# A nanobody at the sheet and glycine-rich loop of a DUF2007 protein

The target is a DUF2007 domain-containing protein from the Terrabacteria group: MSDDIVFLMSAPNEPMARFWEQVLSDEGIPALVRPGGPGAGGWGSVATFAHDLFVRQSDLERAREIVADDDDQDVADP

The starting nanobody is: QVQLVESGGGLVQAGGSLRLSCAASRRDFSIYVMAWFRQAPGKEREFVAKIKWNNGGTTYGDSVKGRFTISRDNAEYLVYLQMDSLKPEDTAVYYCAADVIYMRDDELEADEYWGQGTQVTVSS

The predicted pose of the binder on its target:
Amino acid sequence: MSDDIVFLMSAPNEPMARFWEQVLSDEGIPALVRPGGPGAGGWGSVATFAHDLFVRQSDLERAREIVADDDDQDVADP
Amino acid sequence: QVQLVESGGGLVQAGGSLRLSCAASRRDFSIYVMAWFRQAPGKEREFVAKIKWNNGGTTYGDSVKGRFTISRDNAEYLVYLQMDSLKPEDTAVYYCAADVIYMRDDELEADEYWGQGTQVTVSS
Repeated sequence: MSDDIVFLMSAPNEPMARFWEQVLSDEGIPALVRPGGPGAGGWGSVATFAHDLFVRQSDLERAREIVADDDDQDVADP
Repeated sequence: QVQLVESGGGLVQAGGSLRLSCAASRRDFSIYVMAWFRQAPGKEREFVAKIKWNNGGTTYGDSVKGRFTISRDNAEYLVYLQMDSLKPEDTAVYYCAADVIYMRDDELEADEYWGQGTQVTVSS
């Protein structure tokens, strides 16, 4: 039974990543946020510009639909 | 347990090349990032290079950029560090490290693992 952990999406910053993490959690999908971006120093030298989200393989299709539904709202805001 | 084993270290003359390898054991988790670090005697550990496992994206430390290349073999759970144009200041113990993700108690968690290190000595 391979329920691998797979990349879902990159968010532009940590608050947006935590937002999507919460949305997925409300739908019963566990997700993990990992800091991404360039680093020259030690393991934790993290530019916090982008954060990656990971989910279980078994949840990937549903997770994609959830984040795509919000992303499909090309709402013209002033 | 994740086991990381480095190999390929040794003695090489300045201007030479060396290729390090690191093998990661398969476990009930996913690798997010694998990286190389180095530590010379009396100095702090220095980031050398990292590679994101899902897309192959790479990042390098300033002191090695343009001279070192990190790469991976997903199928064999291997990461490599090709070191060209070596200088005496590259002399250090080189460590392989992995940032991994796993499931615990219906939550995803991250952990990091380190190898034992391999010595690289660059002589004039």

The site spans strands carrying the target's Ile5, Phe7, Leu32, Arg34, Asp52, Phe54 and Arg56, and a glycine-rich loop running from Gly36 to Trp43. The nanobody meets it with all three complementarity-determining regions (CDRs) and part of its framework. Numbering is sequential along each chain and follows no antibody scheme.

All structures and binding outcomes here are computed predictions, not laboratory measurements. Each variant is made from, and compared with, the best design so far, called the template. Mutations always refer to the nanobody.

## The strands and the neighboring loop

Ile101Leu with Met103Glu, both in CDR3, is expected to enhance affinity. Leu101 keeps isoleucine's contacts with the target's Ile5, Leu32 and Phe54 and also reaches Arg34. Glu103 lies against the target's Arg56 as methionine did, but its carboxylate adds a salt bridge. Either change could account for the gain, which comes despite the binder's Asn54 leaving the target's Phe7. This variant becomes the template.

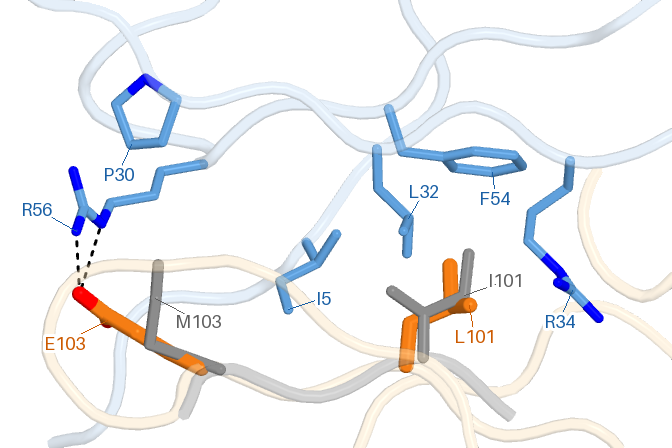
Ile101Leu and Met103Glu near the target's Ile5, Leu32, Phe54 and Arg56, with old side chains gray, new ones orange and target residues blue. Here and below, any dashes link polar atoms that lie close in one sampled model; the discussion ignores those that don't recur across predictions.

Lys50Arg in CDR2 with Ala97Val in CDR3 leaves the ranking about level. Position 50 trades a hydrogen bond to the target's Ala40 backbone for one to Gly37, and Val97 touches the target's Trp43 as alanine did. These look like even exchanges, and the template stands.

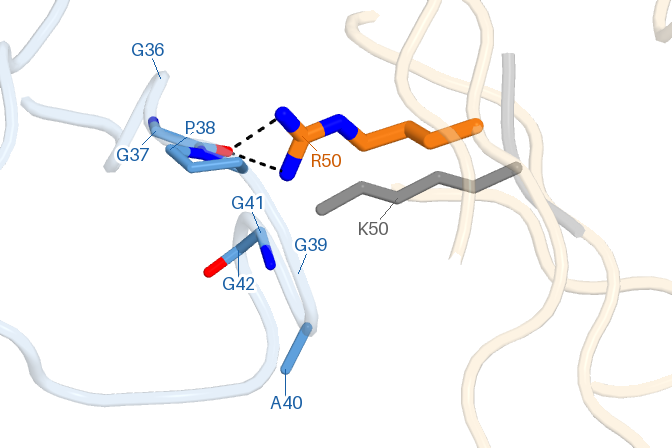
Lys50Arg beside the target's loop from Gly36 to Gly42.

Glu103Asp with Glu112Leu, in CDR3, is computed to be roughly neutral. The shorter acid still pairs with the target's Arg56, while Leu112 stays against Trp43 without glutamate's hydrogen bond. New contacts elsewhere, with the target's Gly37, Pro38 and Arg56, bring no net gain, so neither mutation is kept.

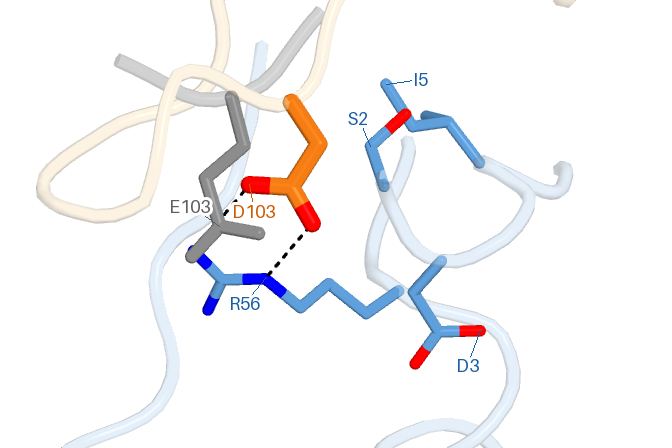
Glu103Asp near the target's Ile5 and Arg56.

A variant combining Tyr32Phe, Asn54Lys, Ala97Leu and Tyr102Leu ranks lower and is set aside. In CDR1, Tyr32 had hydrogen-bonded to the target's Asp52 and Pro35 backbone; lacking the hydroxyl, Phe32 lies against the target's Ile5, Leu32 and Phe54. Lys54 meets the target's Asp4, Leu97 stays on Trp43, and Leu102 has no stable partner. The pose shifts, separating the binder's Leu101 from Phe54 and breaking Glu103's salt bridge, which may explain the decline.

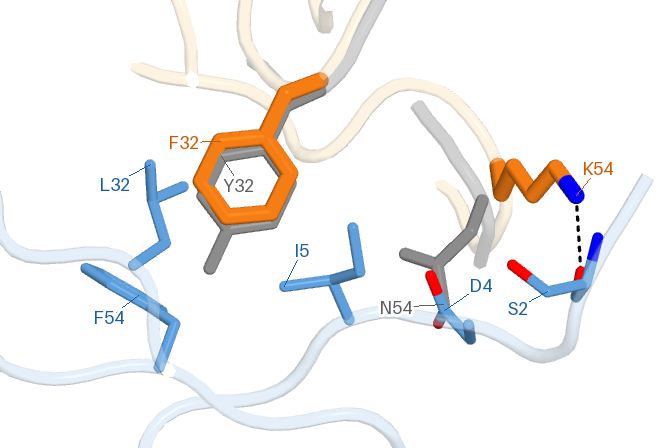
Tyr32Phe and Asn54Lys near the target's Asp4, Ile5, Leu32 and Phe54, with the old binder laid onto the new pose.

Together, the CDR3 mutations Asp99Gln, Leu101Trp and Asp106Met are expected to reduce affinity sharply. No reliable pose emerges, so only the template offers clues. Glutamine lacks the charge with which Asp99 pairs with the target's Arg34, and tryptophan may overfill leucine's place on the strands. Asp106 had only grazed the target.

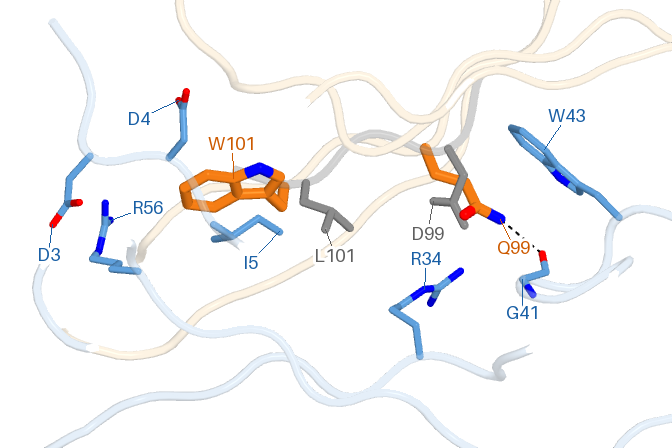
Leu101Trp and Asp99Gln with the target's Ile5, Arg34 and Trp43.

## Around the target's Phe54 and Trp43

The combination of Tyr32Ser, Val33Ala and Asp106Gly is computed to be favorable. In CDR1, Ser32 gives up tyrosine's hydrogen bonds and Arg34 contact, retaining only the target's Phe54, and Ala33 still touches Trp43. Gly106 remains peripheral. The binder's Glu112 loses its hydrogen bond to Trp43, but Asn54 and Thr59 in CDR2 gain the target's Phe7 and Pro38. Smaller side chains may let the surfaces settle together. All three mutations carry forward.

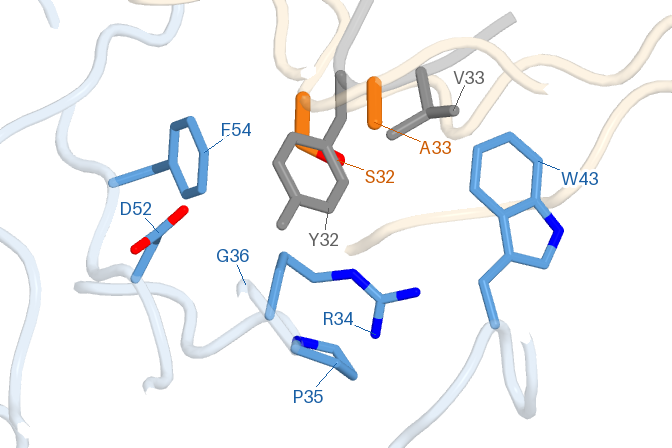
Tyr32Ser and Val33Ala near the target's Arg34, Trp43, Asp52 and Phe54.

With Asp28Thr, Phe29Tyr, Glu107Lys and Glu112Ile, the design ranks higher and becomes the template. The first three positions have no lasting target contact before or after. Ile112 puts a hydrocarbon against the target's Trp43 in place of an acid, and the binder's Lys50 now touches that ring and hydrogen-bonds to the Gly42 backbone. Better enclosure of the tryptophan is plausible, although leucine at 112 brought no net gain earlier and the other mutations may contribute.

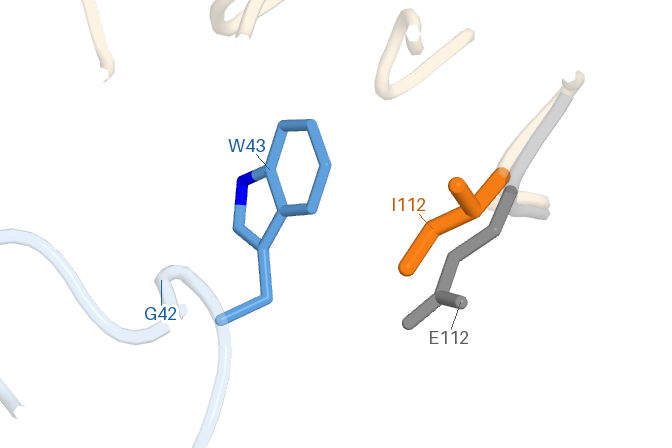
Glu112Ile beside the target's Gly42 and Trp43.

Asp99Phe, Ala110Trp and Ile112Phe, all in CDR3, are computed to be strongly unfavorable. The complex cannot be placed with confidence. In the template these positions adjoin the target's Arg34 and Trp43, so three aromatic rings probably crowd the area while removing Asp99's salt bridge.

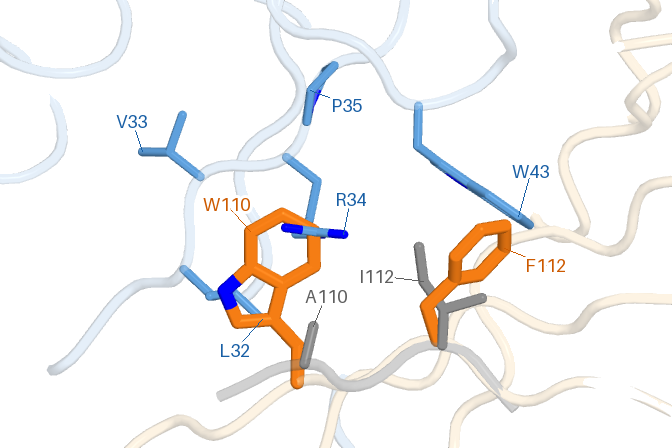
Ala110Trp and Ile112Phe near the target's Arg34 and Trp43, with the variant laid onto the earlier design's pose.

Leu101Ile, Gly106Asp, Ala110Ser and Ile112Glu together rank far lower. Ile101 keeps leucine's partners, Asp106 remains marginal, and Ser110 even adds a hydrogen bond to the target's Arg34. Glu112, however, hardly reaches Trp43, and the binder's framework Phe37 loses the target's Gly41. A looser hold on the loop may outweigh the new bond.

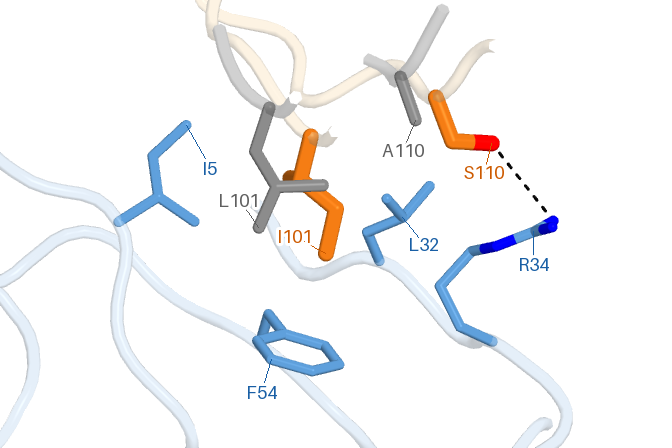
Leu101Ile and Ala110Ser with the target's Ile5, Leu32, Arg34 and Phe54.

For Ser32Trp with Lys50Tyr, a large reduction in affinity is expected. Trp32 reaches the target's Phe7 as well as Phe54, while the binder's Asn54 loses Phe7. Tyr50 lies against the target's Gly37, Pro38 and Trp43 but lacks lysine's hydrogen bond to Gly42. Framework Phe37 and Phe47 both leave the target's Gly41. The rings seem to gain contacts at their neighbors' expense.

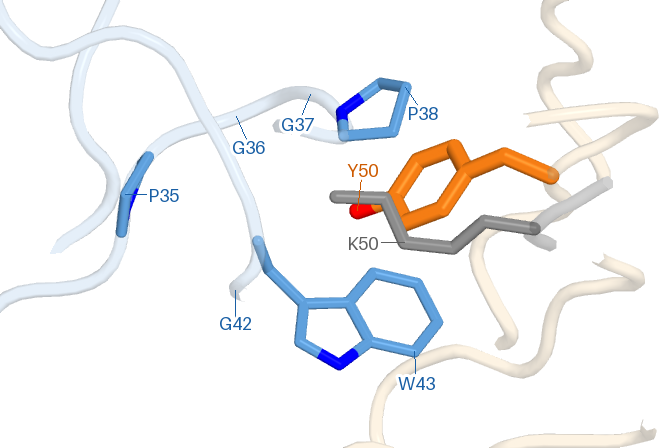
Lys50Tyr beside the target's Gly37, Pro38, Gly42 and Trp43.

## CDR3 and the target's arginines

Ala98Met with Asp99Glu ranks about the same, leaving the template in place. Met98 loses alanine's faint contact with the target's Trp43. Glu99 preserves the salt bridge to Arg34 and adds a hydrogen bond to Trp43, while contacts with the target's Gly41 and Leu32 lapse elsewhere. Position 99 appears to accept either acid.

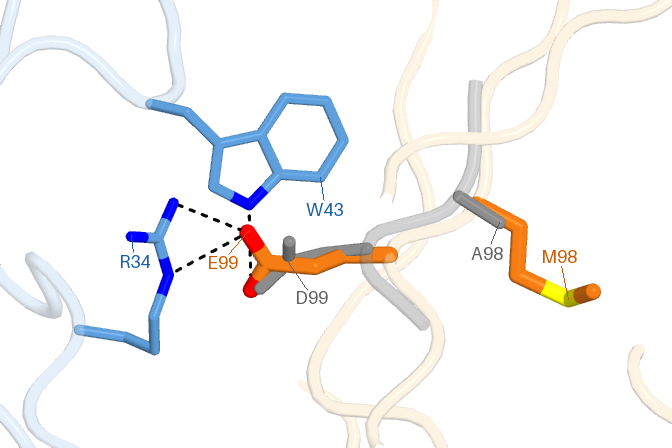
Asp99Glu and Ala98Met near the target's Arg34 and Trp43.

Ala35Asn in CDR1, with Tyr102Arg and Leu108Phe in CDR3, is computed to be highly unfavorable. No trustworthy pose is found. In the template, Ala35 adjoins the target's Trp43, and Leu108 nestles among its Ile5, Pro30, Ala31, Leu32 and Val55. Either place may lack room for a larger residue. Tyr102 had only brushed the target's Ile5.

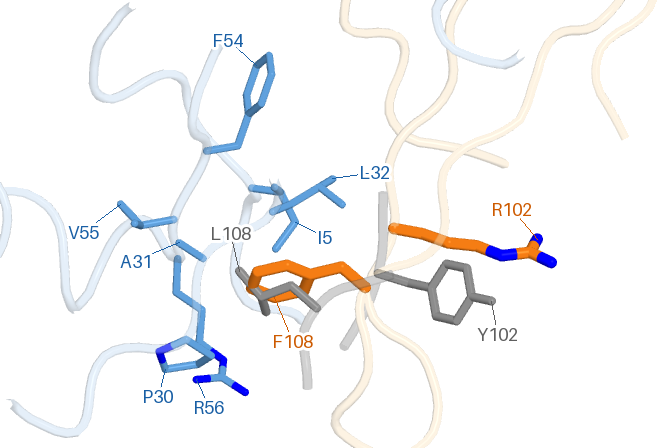
Leu108Phe and Tyr102Arg with the target's Ile5, Pro30, Leu32 and Val55.

The variant bearing Ala33Tyr, Leu101Ile and Glu109Tyr ranks far below the template. Tyr33 loses alanine's contact with the target's Trp43, whereas positions 101 and 109 keep their partners, the latter only skimming the target's Leu32. The binder's Phe37, Phe47 and Lys50 also lose their links to Gly41 and Gly42, suggesting a displaced target loop.

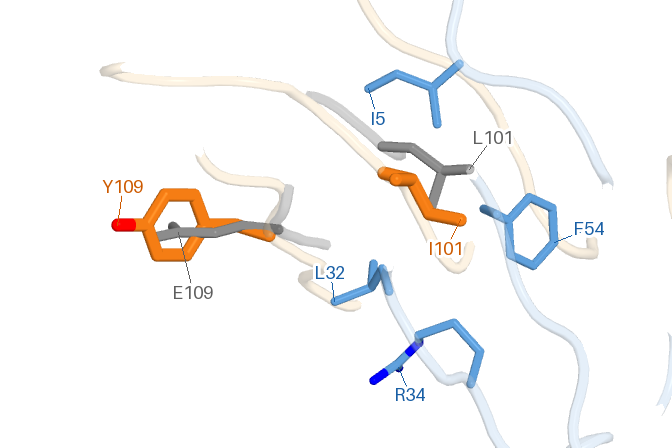
Leu101Ile and Glu109Tyr near the target's Ile5, Leu32, Arg34 and Phe54.

Ala33Phe, Thr59Asp, Glu103Tyr and Glu109Ser are jointly expected to reduce affinity. Phe33 stays on the target's Trp43 and Ser109 remains peripheral. Asp59 keeps Pro38 and hydrogen-bonds to the target's Gly39 backbone, as does the binder's Lys50, but the links to Gly41 and Gly42 disappear. Tyr103 touches the target's Pro30 and Arg56 without a salt bridge, another likely cost.

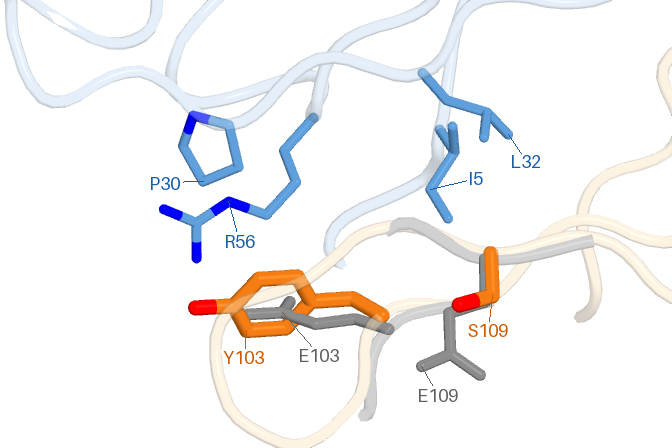
Glu103Tyr and Glu109Ser near the target's Pro30, Leu32 and Arg56.

## CDR1, CDR2 and their CDR3 neighbors

A much lower ranking follows Lys52Tyr, Asn54Asp and Asp99Leu. The binder's Lys52 had paired with the target's Asp52 and hydrogen-bonded to the Gly36 backbone; tyrosine offers a neutral hydrogen bond to Asp52 and packing against Phe7 and Phe54. The binder's Asp54 moves from Phe7 to Val6, and Leu99 touches the target's Trp43 and Phe54 but abandons Arg34. The new nonpolar contacts apparently cannot replace the salt bridges, and CDR1 also loses packing against the strands.

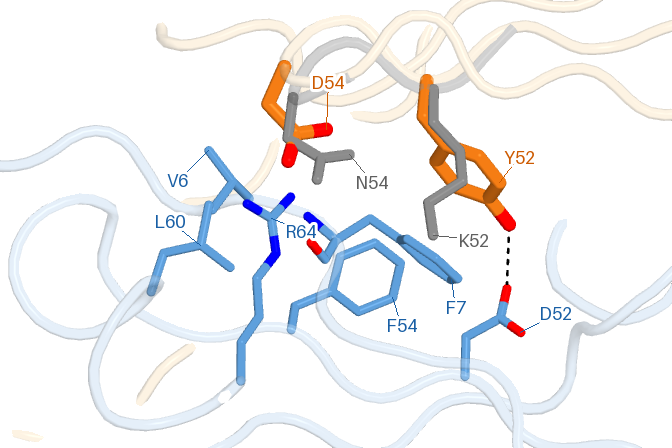
Lys52Tyr and Asn54Asp near the target's Val6, Phe7, Asp52 and Phe54, with the old binder laid onto the new pose.

Ser30Pro, Asp99Ser and Ile112Asn are expected to reduce affinity greatly. In CDR1, Ser30 had touched the target's Ile5 and hydrogen-bonded to its backbone; proline, which has no donor, does neither. Ser99 retains only a neutral hydrogen bond in place of the Arg34 salt bridge, and Asn112 sets a polar group against the target's Trp43. Links to Gly41 and Gly42 are lost too, so several causes are possible.

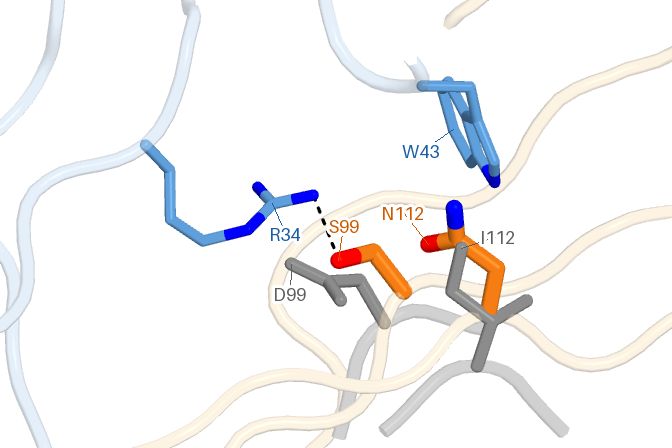
Ile112Asn and Asp99Ser beside the target's Arg34 and Trp43.

The set Ser32Pro, Met34Gln, Thr59Asn and Ile112Phe is computed to be markedly unfavorable. Each position keeps its target partner: Phe54 for 32, Pro38 for 59, and Trp43 for 112 and, faintly, 34. Those contacts do not explain the drop. Proline and the replacement of a usually buried methionine may distort CDR1, and the hold on the target's Gly41 and Gly42 again slips.

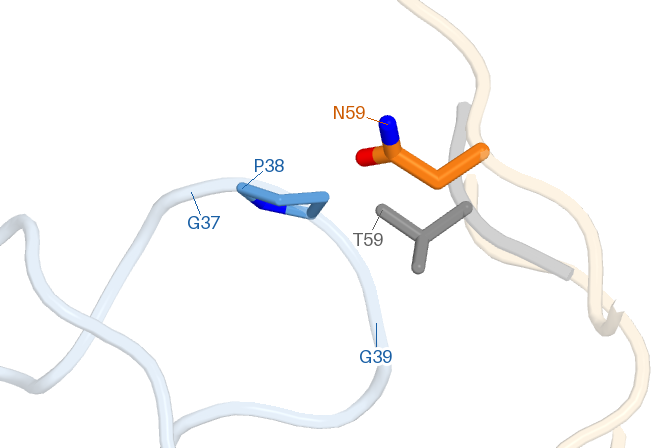
Thr59Asn beside the target's Gly37, Pro38 and Gly39.

## The patch around the target's Ile5

Leu101Ile with Glu103Leu and Gly106Glu ranks much lower. Ile101 keeps its partners and adds the target's Arg34, while Glu106 only grazes Pro30. Leu103 still lies against the target's Arg56 but cannot pair with its charge, a probable part of the penalty. The binder's Leu108 and Phe37 also lose the target's Pro30 and Gly41, respectively.

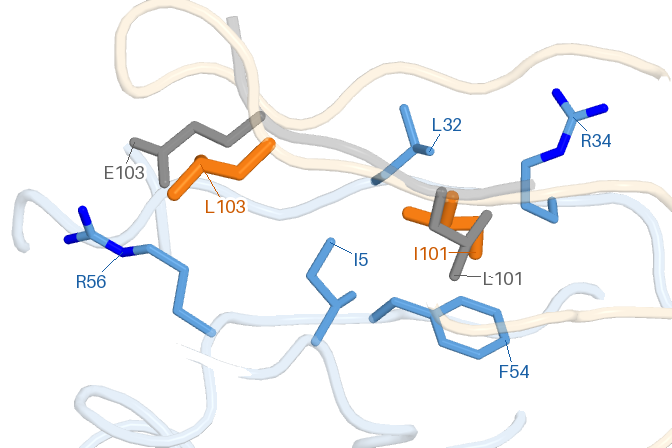
Leu101Ile and Glu103Leu with the target's Ile5, Arg34, Phe54 and Arg56.

Ser30Thr with Leu101Ile is expected to reduce affinity. Thr30 preserves the packing and backbone hydrogen bond at the target's Ile5, and Ile101 still meets Ile5, Leu32 and Phe54, so the contacts give no explanation. Both new residues branch at the beta carbon, which may subtly worsen the fit. Every variant that restores isoleucine at 101 ranks lower, although none changes it alone.

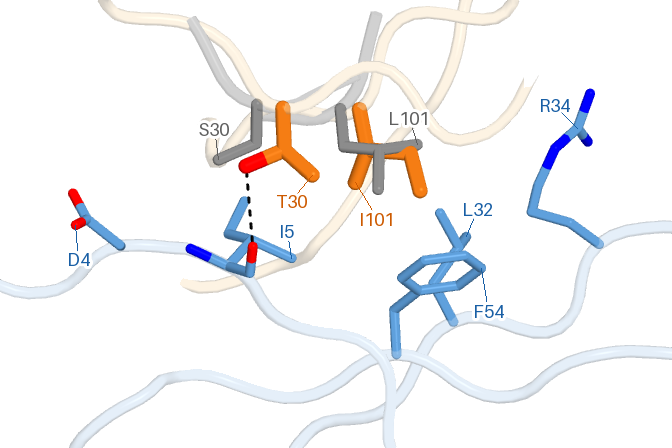
Leu101Ile and Ser30Thr near the target's Ile5, Leu32 and Phe54.

## The whole interface

The best design is the template carrying Asp28Thr, Phe29Tyr, Tyr32Ser, Val33Ala, Ile101Leu, Met103Glu, Asp106Gly, Glu107Lys and Glu112Ile. It ranks far higher than the starting nanobody, and its predicted interface is moderately confident.

Its sequence is: QVQLVESGGGLVQAGGSLRLSCAASRRTYSISAMAWFRQAPGKEREFVAKIKWNNGGTTYGDSVKGRFTISRDNAEYLVYLQMDSLKPEDTAVYYCAADVLYERDGKLEADIYWGQGTQVTVSS

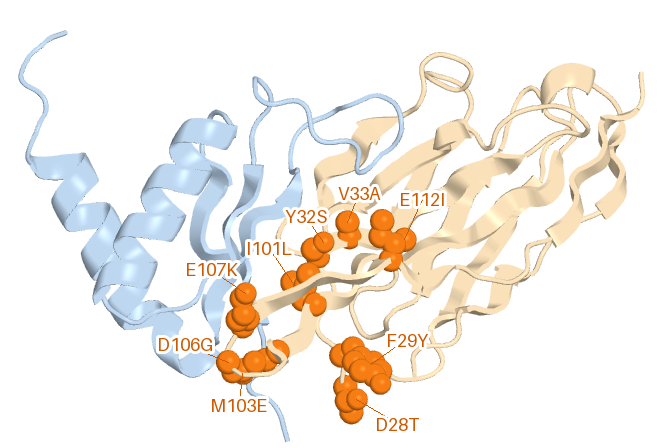
The final complex, with the target pale blue, the binder pale orange and side chains that differ from the start as orange spheres.

Because mutations come in groups, the preferences at single positions are inferences. The predictions favor complementary charges: acids at binder positions 99 and 103 for the target's Arg34 and Arg56, with either length apparently tolerated, and lysine at 52 for the target's Asp52. On the nonpolar patch around the target's Ile5 and Leu32, they favor leucines at 101 and 108, with Ser30 bonding to the Ile5 backbone and a small Ser32 beside the target's Phe54.

Around the target's Trp43, they favor alanines at binder positions 33 and 35, a small residue at 97 and an aliphatic one at 112. The binder's Phe37 and Phe47 cover the glycine-rich loop, Lys50 bonds to its backbone and Thr59 rests on Pro38.

The predictions argue against removing the paired charges, placing proline at 30 or 32, and adding aromatic bulk around the target's Arg34 and Trp43. They favor compact side chains that keep both the strands and the loop engaged.